The target is an acyl carrier protein from Micromonosporaceae: MSTDELLALIAAGIADVTGRPAPALTVDADLAALGLDSLQALELVAWAEERLRVRVPDEELATIRSIGDLSGVLAARLPAGTP

The starting design is a 94-residue minibinder: SPLPHARRRVARETFYELKRNGHMDSIDAGDRAFEEIGDEGYRRLFREALGREPTEAELEAFKPQFVINVLAFAKDWTKEQRRRRERGEPPAPQ

Computed backbone of the complex, before any changes:
């Protein structure tokens, strides 16, 4: 999965969780600046885990503040070269 | 061992206390969890979960994991809320 595909998935997740269309995402964008509170951010993580069939380690949950943080922890759990 | 169950209950009760007081409304809720319940709140919740006074060693051993467990419980809570919404069920109690 490419970085662009992962960002598009995260944008779909933000729209699903907030009920509002997501703006164009950059890796630098903070989730709080996008309007997510703590529960919505955790819901977004859980939503993405389900779609990607991965699990973010619990100890990494507190590290997620930006789109780049979220995409990074998800990408680290994706299998290399596996469809 | 009663410790794993007590640790889960402490995380659960902390989450509900934070949520009830509006402290899950910001992205930094995990960082503030211990500050919001305080040392005495943490000890109280641990005592209630164990049914006895926790030792200082038990309290100290769990402190590094406390925030992690609160956030992990909160994430599972959001999964359950989503599942209930998809099935047309009322929100989870508490």
């Amino acid at each position: 999965m490419s970085t662009d595909e992962l960002l598009a998935l995260i944008a779909a997740g933000i729209a699903d969780v907030t009920g509002r269309p997501a703006p164009a995402l950059t890796v630098d964008a903070d989730l709080a600046a996008l309007g997510l509170d703590s529960l919505q951010a955790l819901e977004l993580v859980a939503w993405a885990e389900e779609r990607l069939r991965v699990r973010v380690p619990d100890e990494e949950l507190a590290t997620i503040r930006s789109i780049g943080d979220l995409s990074g922890v998800l990408a680290a759990r994706l299998p290399a070269g596996t469809p | 061992s009663p410790l794993p169950h007590a640790r889960r209950r402490v995380a659960r009760e902390t989450f509900y206390e934070l949520k009830r007081n509006g402290h899950m409304d910001s992205i930094d809720a995990g960082d503030r969890a211990f500050e919001e319940i305080g040392d005495e709140g943490y000890r109280r919740l641990f005592r209630e979960a164990l049914g006895r006074e926790p030792t200082e060693a038990e309290l100290e051993a769990f402190k590094p994991q406390f925030v992690i467990n609160v956030l992990a419980f909160a994430k599972d809570w959001t999964k359950e809320q989503r599942r209930r919404r998809e099935r047309g069920e009322p929100p989870a109690p508490q």

The target's largely helical site offers nonpolar L39, L42, L61 and A62, bordered by S38, R65 and acidic residues including E43 and E49. Every structure and binding effect here is computed, and none is measured in a laboratory. Each variant edits the template, the best binder so far.

## A29→Y + R82→N

Binder A29 grazes target S38, while R82 forms salt bridges with target D16 and E43. Does this variant become less sticky?

Yes, it is predicted to be less sticky. Y29 reaches target A41, L42, A62 and I64, but neutral N82 loses both bridges, which may outweigh that packing.

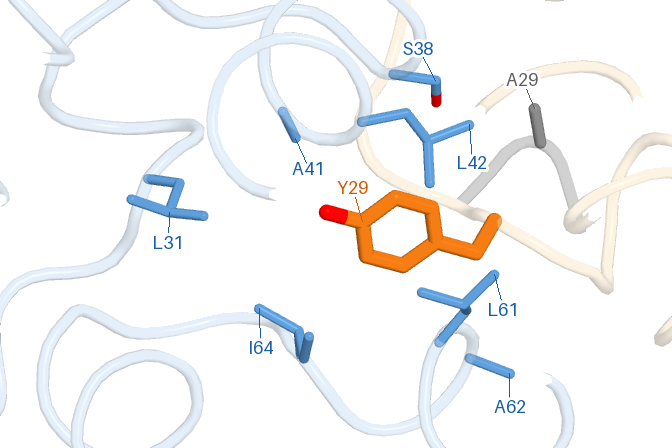
A29→Y is shown near target A41, L42 and A62, with the old side chain gray, the new orange and target residues blue. These views use one predicted model apiece and draw its polar contacts as dashes; the text counts only contacts that most of the models share.

## K19→R + A29→V + L71→F

Binder K19 and A29 brush target L39 and S38 respectively, and L71 rests against target L61 and A62. Where does this variant stand?

Ahead in predicted binding, so it becomes the template. R19 and V29 remain peripheral, while F71 adds target L42. The larger ring plausibly fills this nonpolar patch better, though its contribution is not isolated.

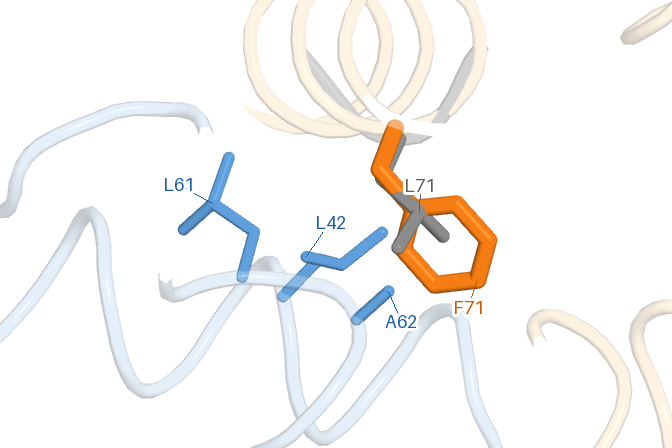
L71→F is shown with target L42, L61 and A62.

## R19→L + G30→T

Binder R19 skims target L39, and G30 skims target A62. Do these edits favor or disfavor binding?

They are predicted to favor it, and both join the template. L19 stays marginal, but T30 hydrogen-bonds to target S38, against which binder M24 now packs. The new hydroxyl may secure this edge, though either edit could contribute.

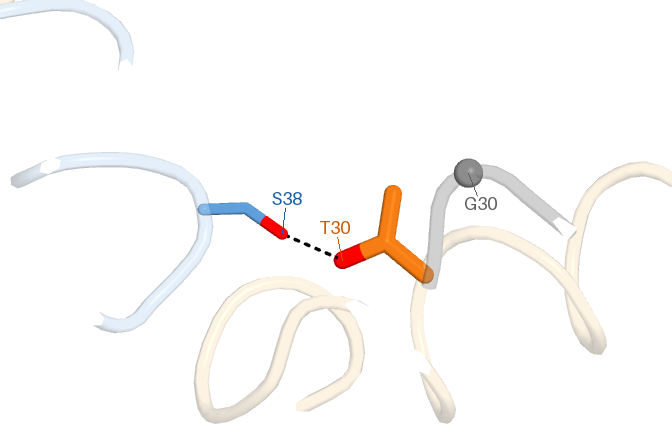
G30→T appears beside target S38, with the old binder laid onto the new pose.

## M24→A + V67→L + A74→M

Binder M24 lies against target S38 and L39, sharing a backbone hydrogen bond with the serine. Binder V67 and A74 graze target A62 and L42 respectively. Does this variant bind more tightly?

No, modelled binding is weaker. M74 gains target S38 and L42, but L67 loses contact and A24 keeps only target L39. Shortening residue 24 may loosen its loop.

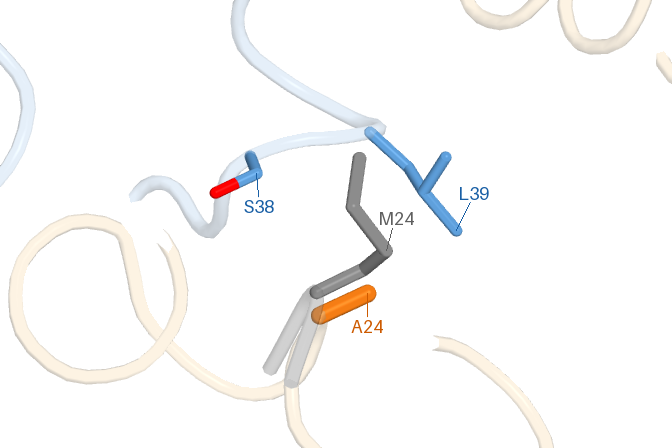
M24→A is shown with target S38 and L39.

## F15→V + F71→Y

Binder F15 meets target L39, and F71 covers target L42, L61 and A62. Do these edits raise, lower or preserve binding?

They lower predicted binding sharply. Y71 keeps its neighbors, but V15 loses target L39. Lost packing, a hydroxyl in nonpolar surroundings, or both could be responsible.

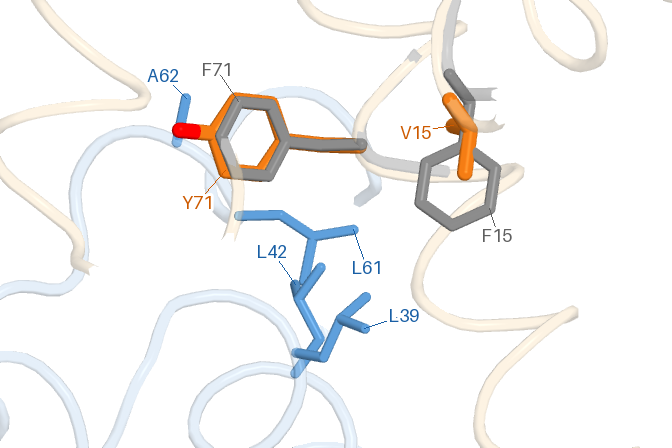
F15→V + F71→Y appears with target L39, L42, L61 and A62.

## L19→A + A72→F + R85→Q

Binder L19 brushes target L39, A72 touches target D58, and R85 pairs with target E43. Is the binder now less sticky?

Yes, according to the prediction. A19 and Q85 lose their contacts, and F72 finds no additional partner. The missing salt bridge is a plausible cost.

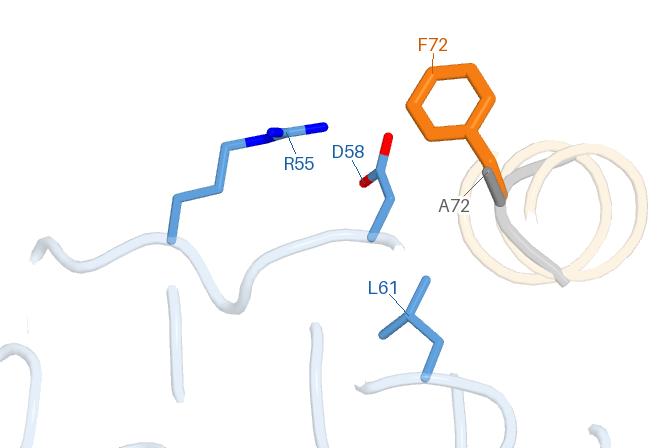
A72→F is shown with target R55, D58 and L61.

## F15→I + F71→A

Binder F15 leans on target L39, and F71 on target L42, L61 and A62. Where do these edits place the variant?

Far behind the template in computed binding. I15 loses contact, A71 retains only target L61, and binder I27 leaves target L31 and A32. Smaller side chains probably leave the interface underfilled.

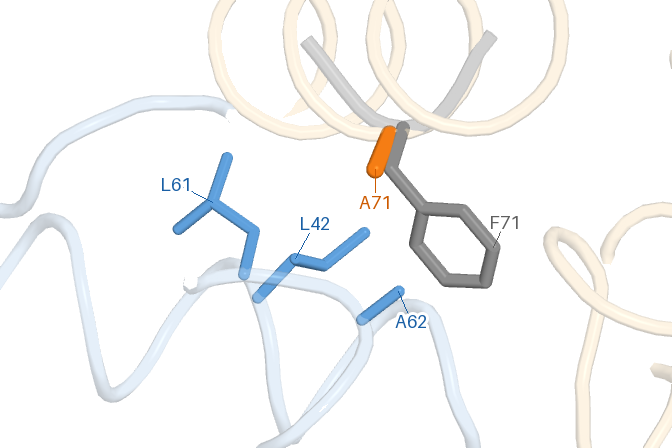
F71→A appears with target L42, L61 and A62.

## M24→V + D31→Y + A72→W

Binder M24 contacts target S38 and L39, D31 pairs with target R65, and A72 meets target D58. Is binding favored or disfavored?

Disfavored, in the prediction. V24 stops packing against target S38, Y31 trades the salt bridge for packing and a hydrogen bond to target A62's backbone, and W72 gains no partner. Added bulk apparently fails to repay the losses.

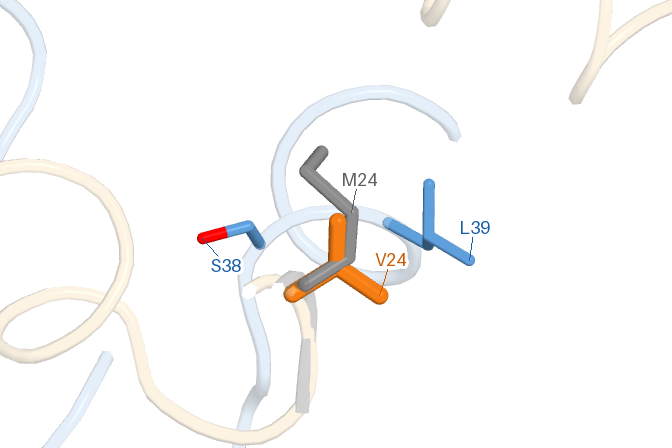
M24→V is shown with target S38 and L39.

## I27→M + V67→K

Binder I27 nestles against target L31, A32 and R65, while V67 grazes target A62. Is binding tighter?

No, predicted binding is essentially unchanged, and the template stays. M27 exchanges target L31 for A41, and K67 settles against target A62. Methionine seems to offer comparable nonpolar packing.

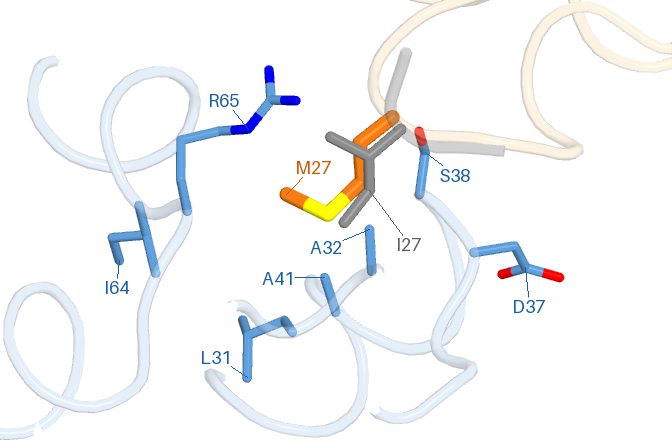
I27→M appears with target L31, A32, A41 and R65.

## D25→P + I27→L + A74→Q

Binder D25 and A74 skim target D37 and L42 respectively, and I27 contacts target L31, A32 and R65. Does binding rise, fall or hold?

It is predicted to fall steeply. Q74 meets target L39 and L42, but L27 keeps only target R65, and P25 merely brushes target S38. Proline may constrain the loop, and leucine's branching may fit poorly.

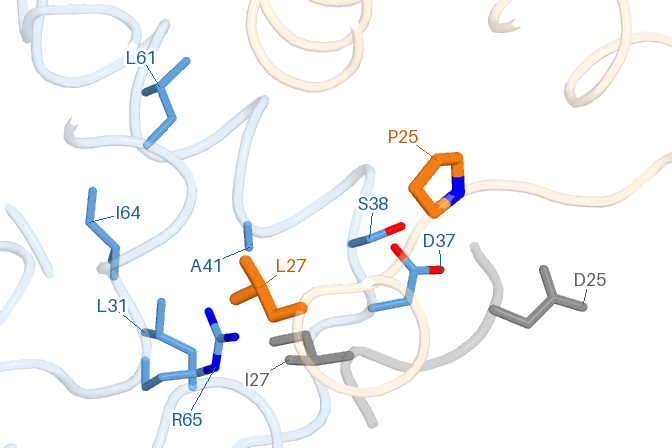
D25→P + I27→L is shown with target L31, D37, S38 and R65.

## D31→P + F71→E

Binder D31 pairs with target R65, and F71 covers target L42, L61 and A62. Does this variant lose stickiness?

Yes, a great deal in the model. P31 loses the salt bridge, and E71 loses target L42 while hydrogen-bonding to target A62's backbone. Proline within a helix and charge on a nonpolar patch are both likely penalties.

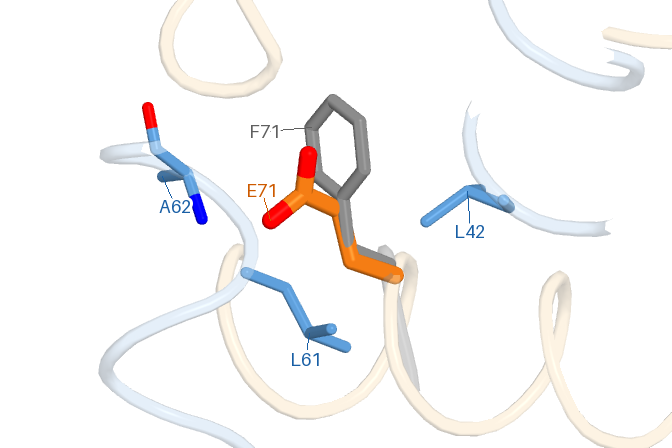
F71→E appears with target L42, L61 and A62.

## L19→I + I68→A + R82→K

Binder L19 grazes target L39, I68 meets target D58 and E59, and R82 bridges target D16 and E43. How does this variant compare?

Level in predicted binding, so the template stays. I19 packs against target L39, and A68 keeps both neighbors. K82 bridges only target D16 but no longer crowds positive target R51, so gains and losses may cancel.

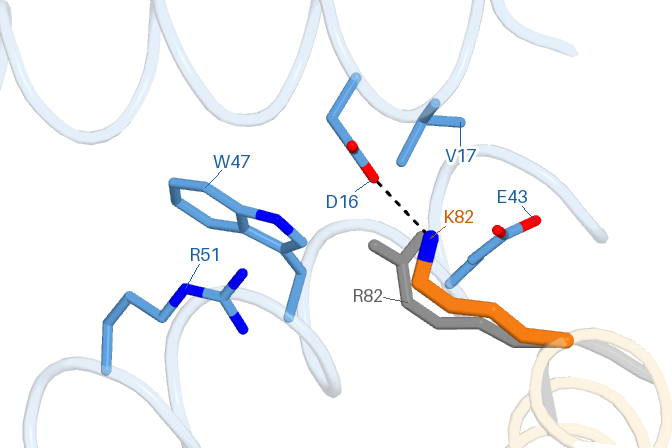
R82→K is shown with target D16, E43 and R51.

## A49→E + F71→L + K75→R

Binder A49 has no steady contact, and F71 covers target L42, L61 and A62. Binder K75 lies along target L42, A46 and L61 and pairs with target E49. Do these edits favor binding?

They strongly disfavor predicted binding. Binder E49 stays clear, and L71 keeps its neighbors. R75 adds a bridge to target D58 but approaches positive target R55, while binder M24 and T30 lose their hydrogen bonds to target S38. The fit may have shifted.

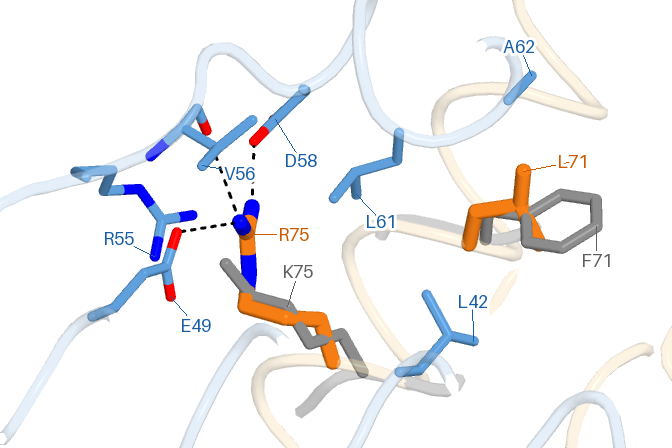
F71→L + K75→R appears with target L42, E49, R55 and D58.

## T30→F + T78→A

Binder T30 hydrogen-bonds to target S38, and T78 touches target L39 and E43. Does this variant hold more tightly?

No, its computed hold is weaker. F30 replaces the hydrogen bond with packing, and A78 loses target L39. Either loss could matter.

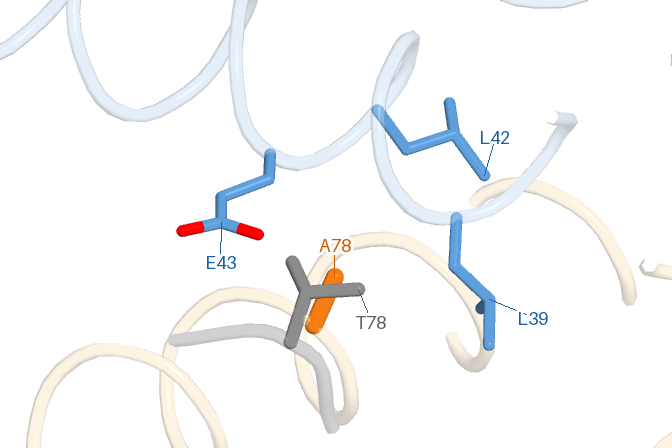
T78→A is shown with target L39, L42 and E43.

## F15→L + D25→F + A74→G

Binder F15 rests on target L39, while D25 and A74 brush target D37 and L42 respectively. Is binding raised, lowered or preserved?

Greatly lowered, by prediction. F25 engages target S38 as binder M24 lets go of it, and L15 and G74 make only glancing contacts. Thinner cover over target L39 and a helix-loosening glycine may both contribute.

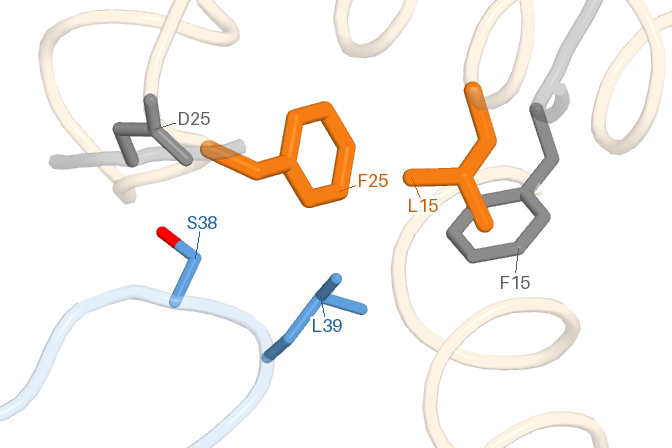
F15→L + D25→F appears with target S38 and L39, with the old binder laid onto the new pose.

## I27→Q + F71→L

Binder I27 contacts target L31, A32 and R65, and F71 contacts target L42, L61 and A62. Where does this variant land?

Far behind the template in predicted binding. Q27 keeps only target A32, L71 loses target L42, and binder T30 and D31 lose their hydrogen bond and salt bridge. Reduced nonpolar packing probably unsettles these polar contacts.

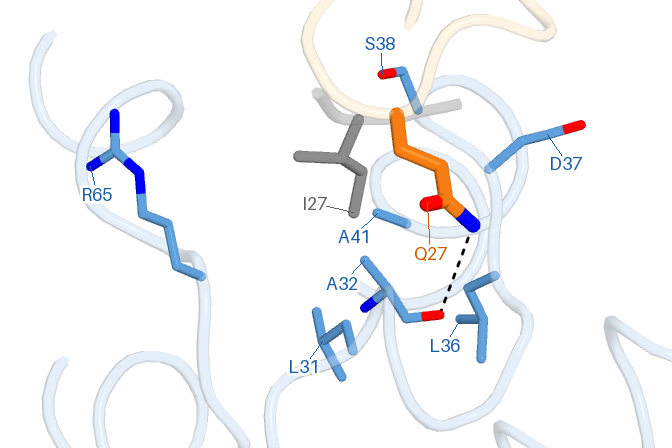
I27→Q is shown with target L31, A32 and R65.

## What this target wants

The best design carries K19→L + A29→V + G30→T + L71→F and is predicted to bind far better than the start: SPLPHARRRVARETFYELLRNGHMDSIDVTDRAFEEIGDEGYRRLFREALGREPTEAELEAFKPQFVINVFAFAKDWTKEQRRRRERGEPPAPQ

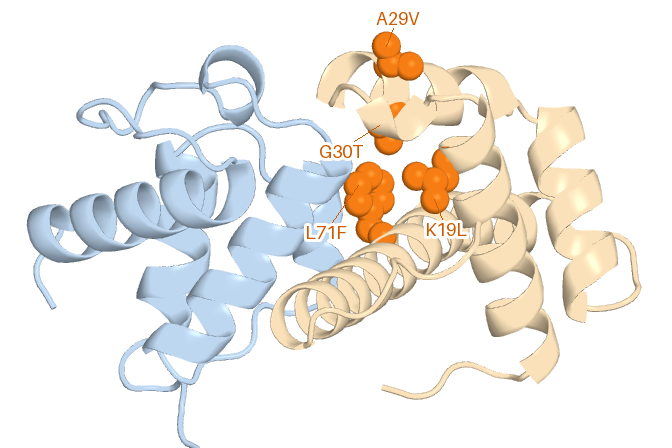
The final complex shows the target pale blue, the binder pale orange, and side chains that differ from the start as orange spheres.

The predictions favor broad nonpolar cover: binder F71 over target L42, L61 and A62, binder F15, M24, W77 and T78 around target L39, and isoleucine or perhaps methionine at binder position 27.

Around that core, they favor hydrogen bonds to target S38 from binder T30 and the nearby loop backbone. They also favor complementary charges: binder D31 for target R65, K75 for target E49, R82 for target D16 and E43, and R85 for target E43. Alanine at binder position 68 and lysine at 82 appear tolerated.

The predictions discourage smaller or more polar replacements for binder F71, shrinking F15 or M24, removing salt bridges, and proline at 25 or 31. Because the edits always come in groups, each preference for a single position remains an inference.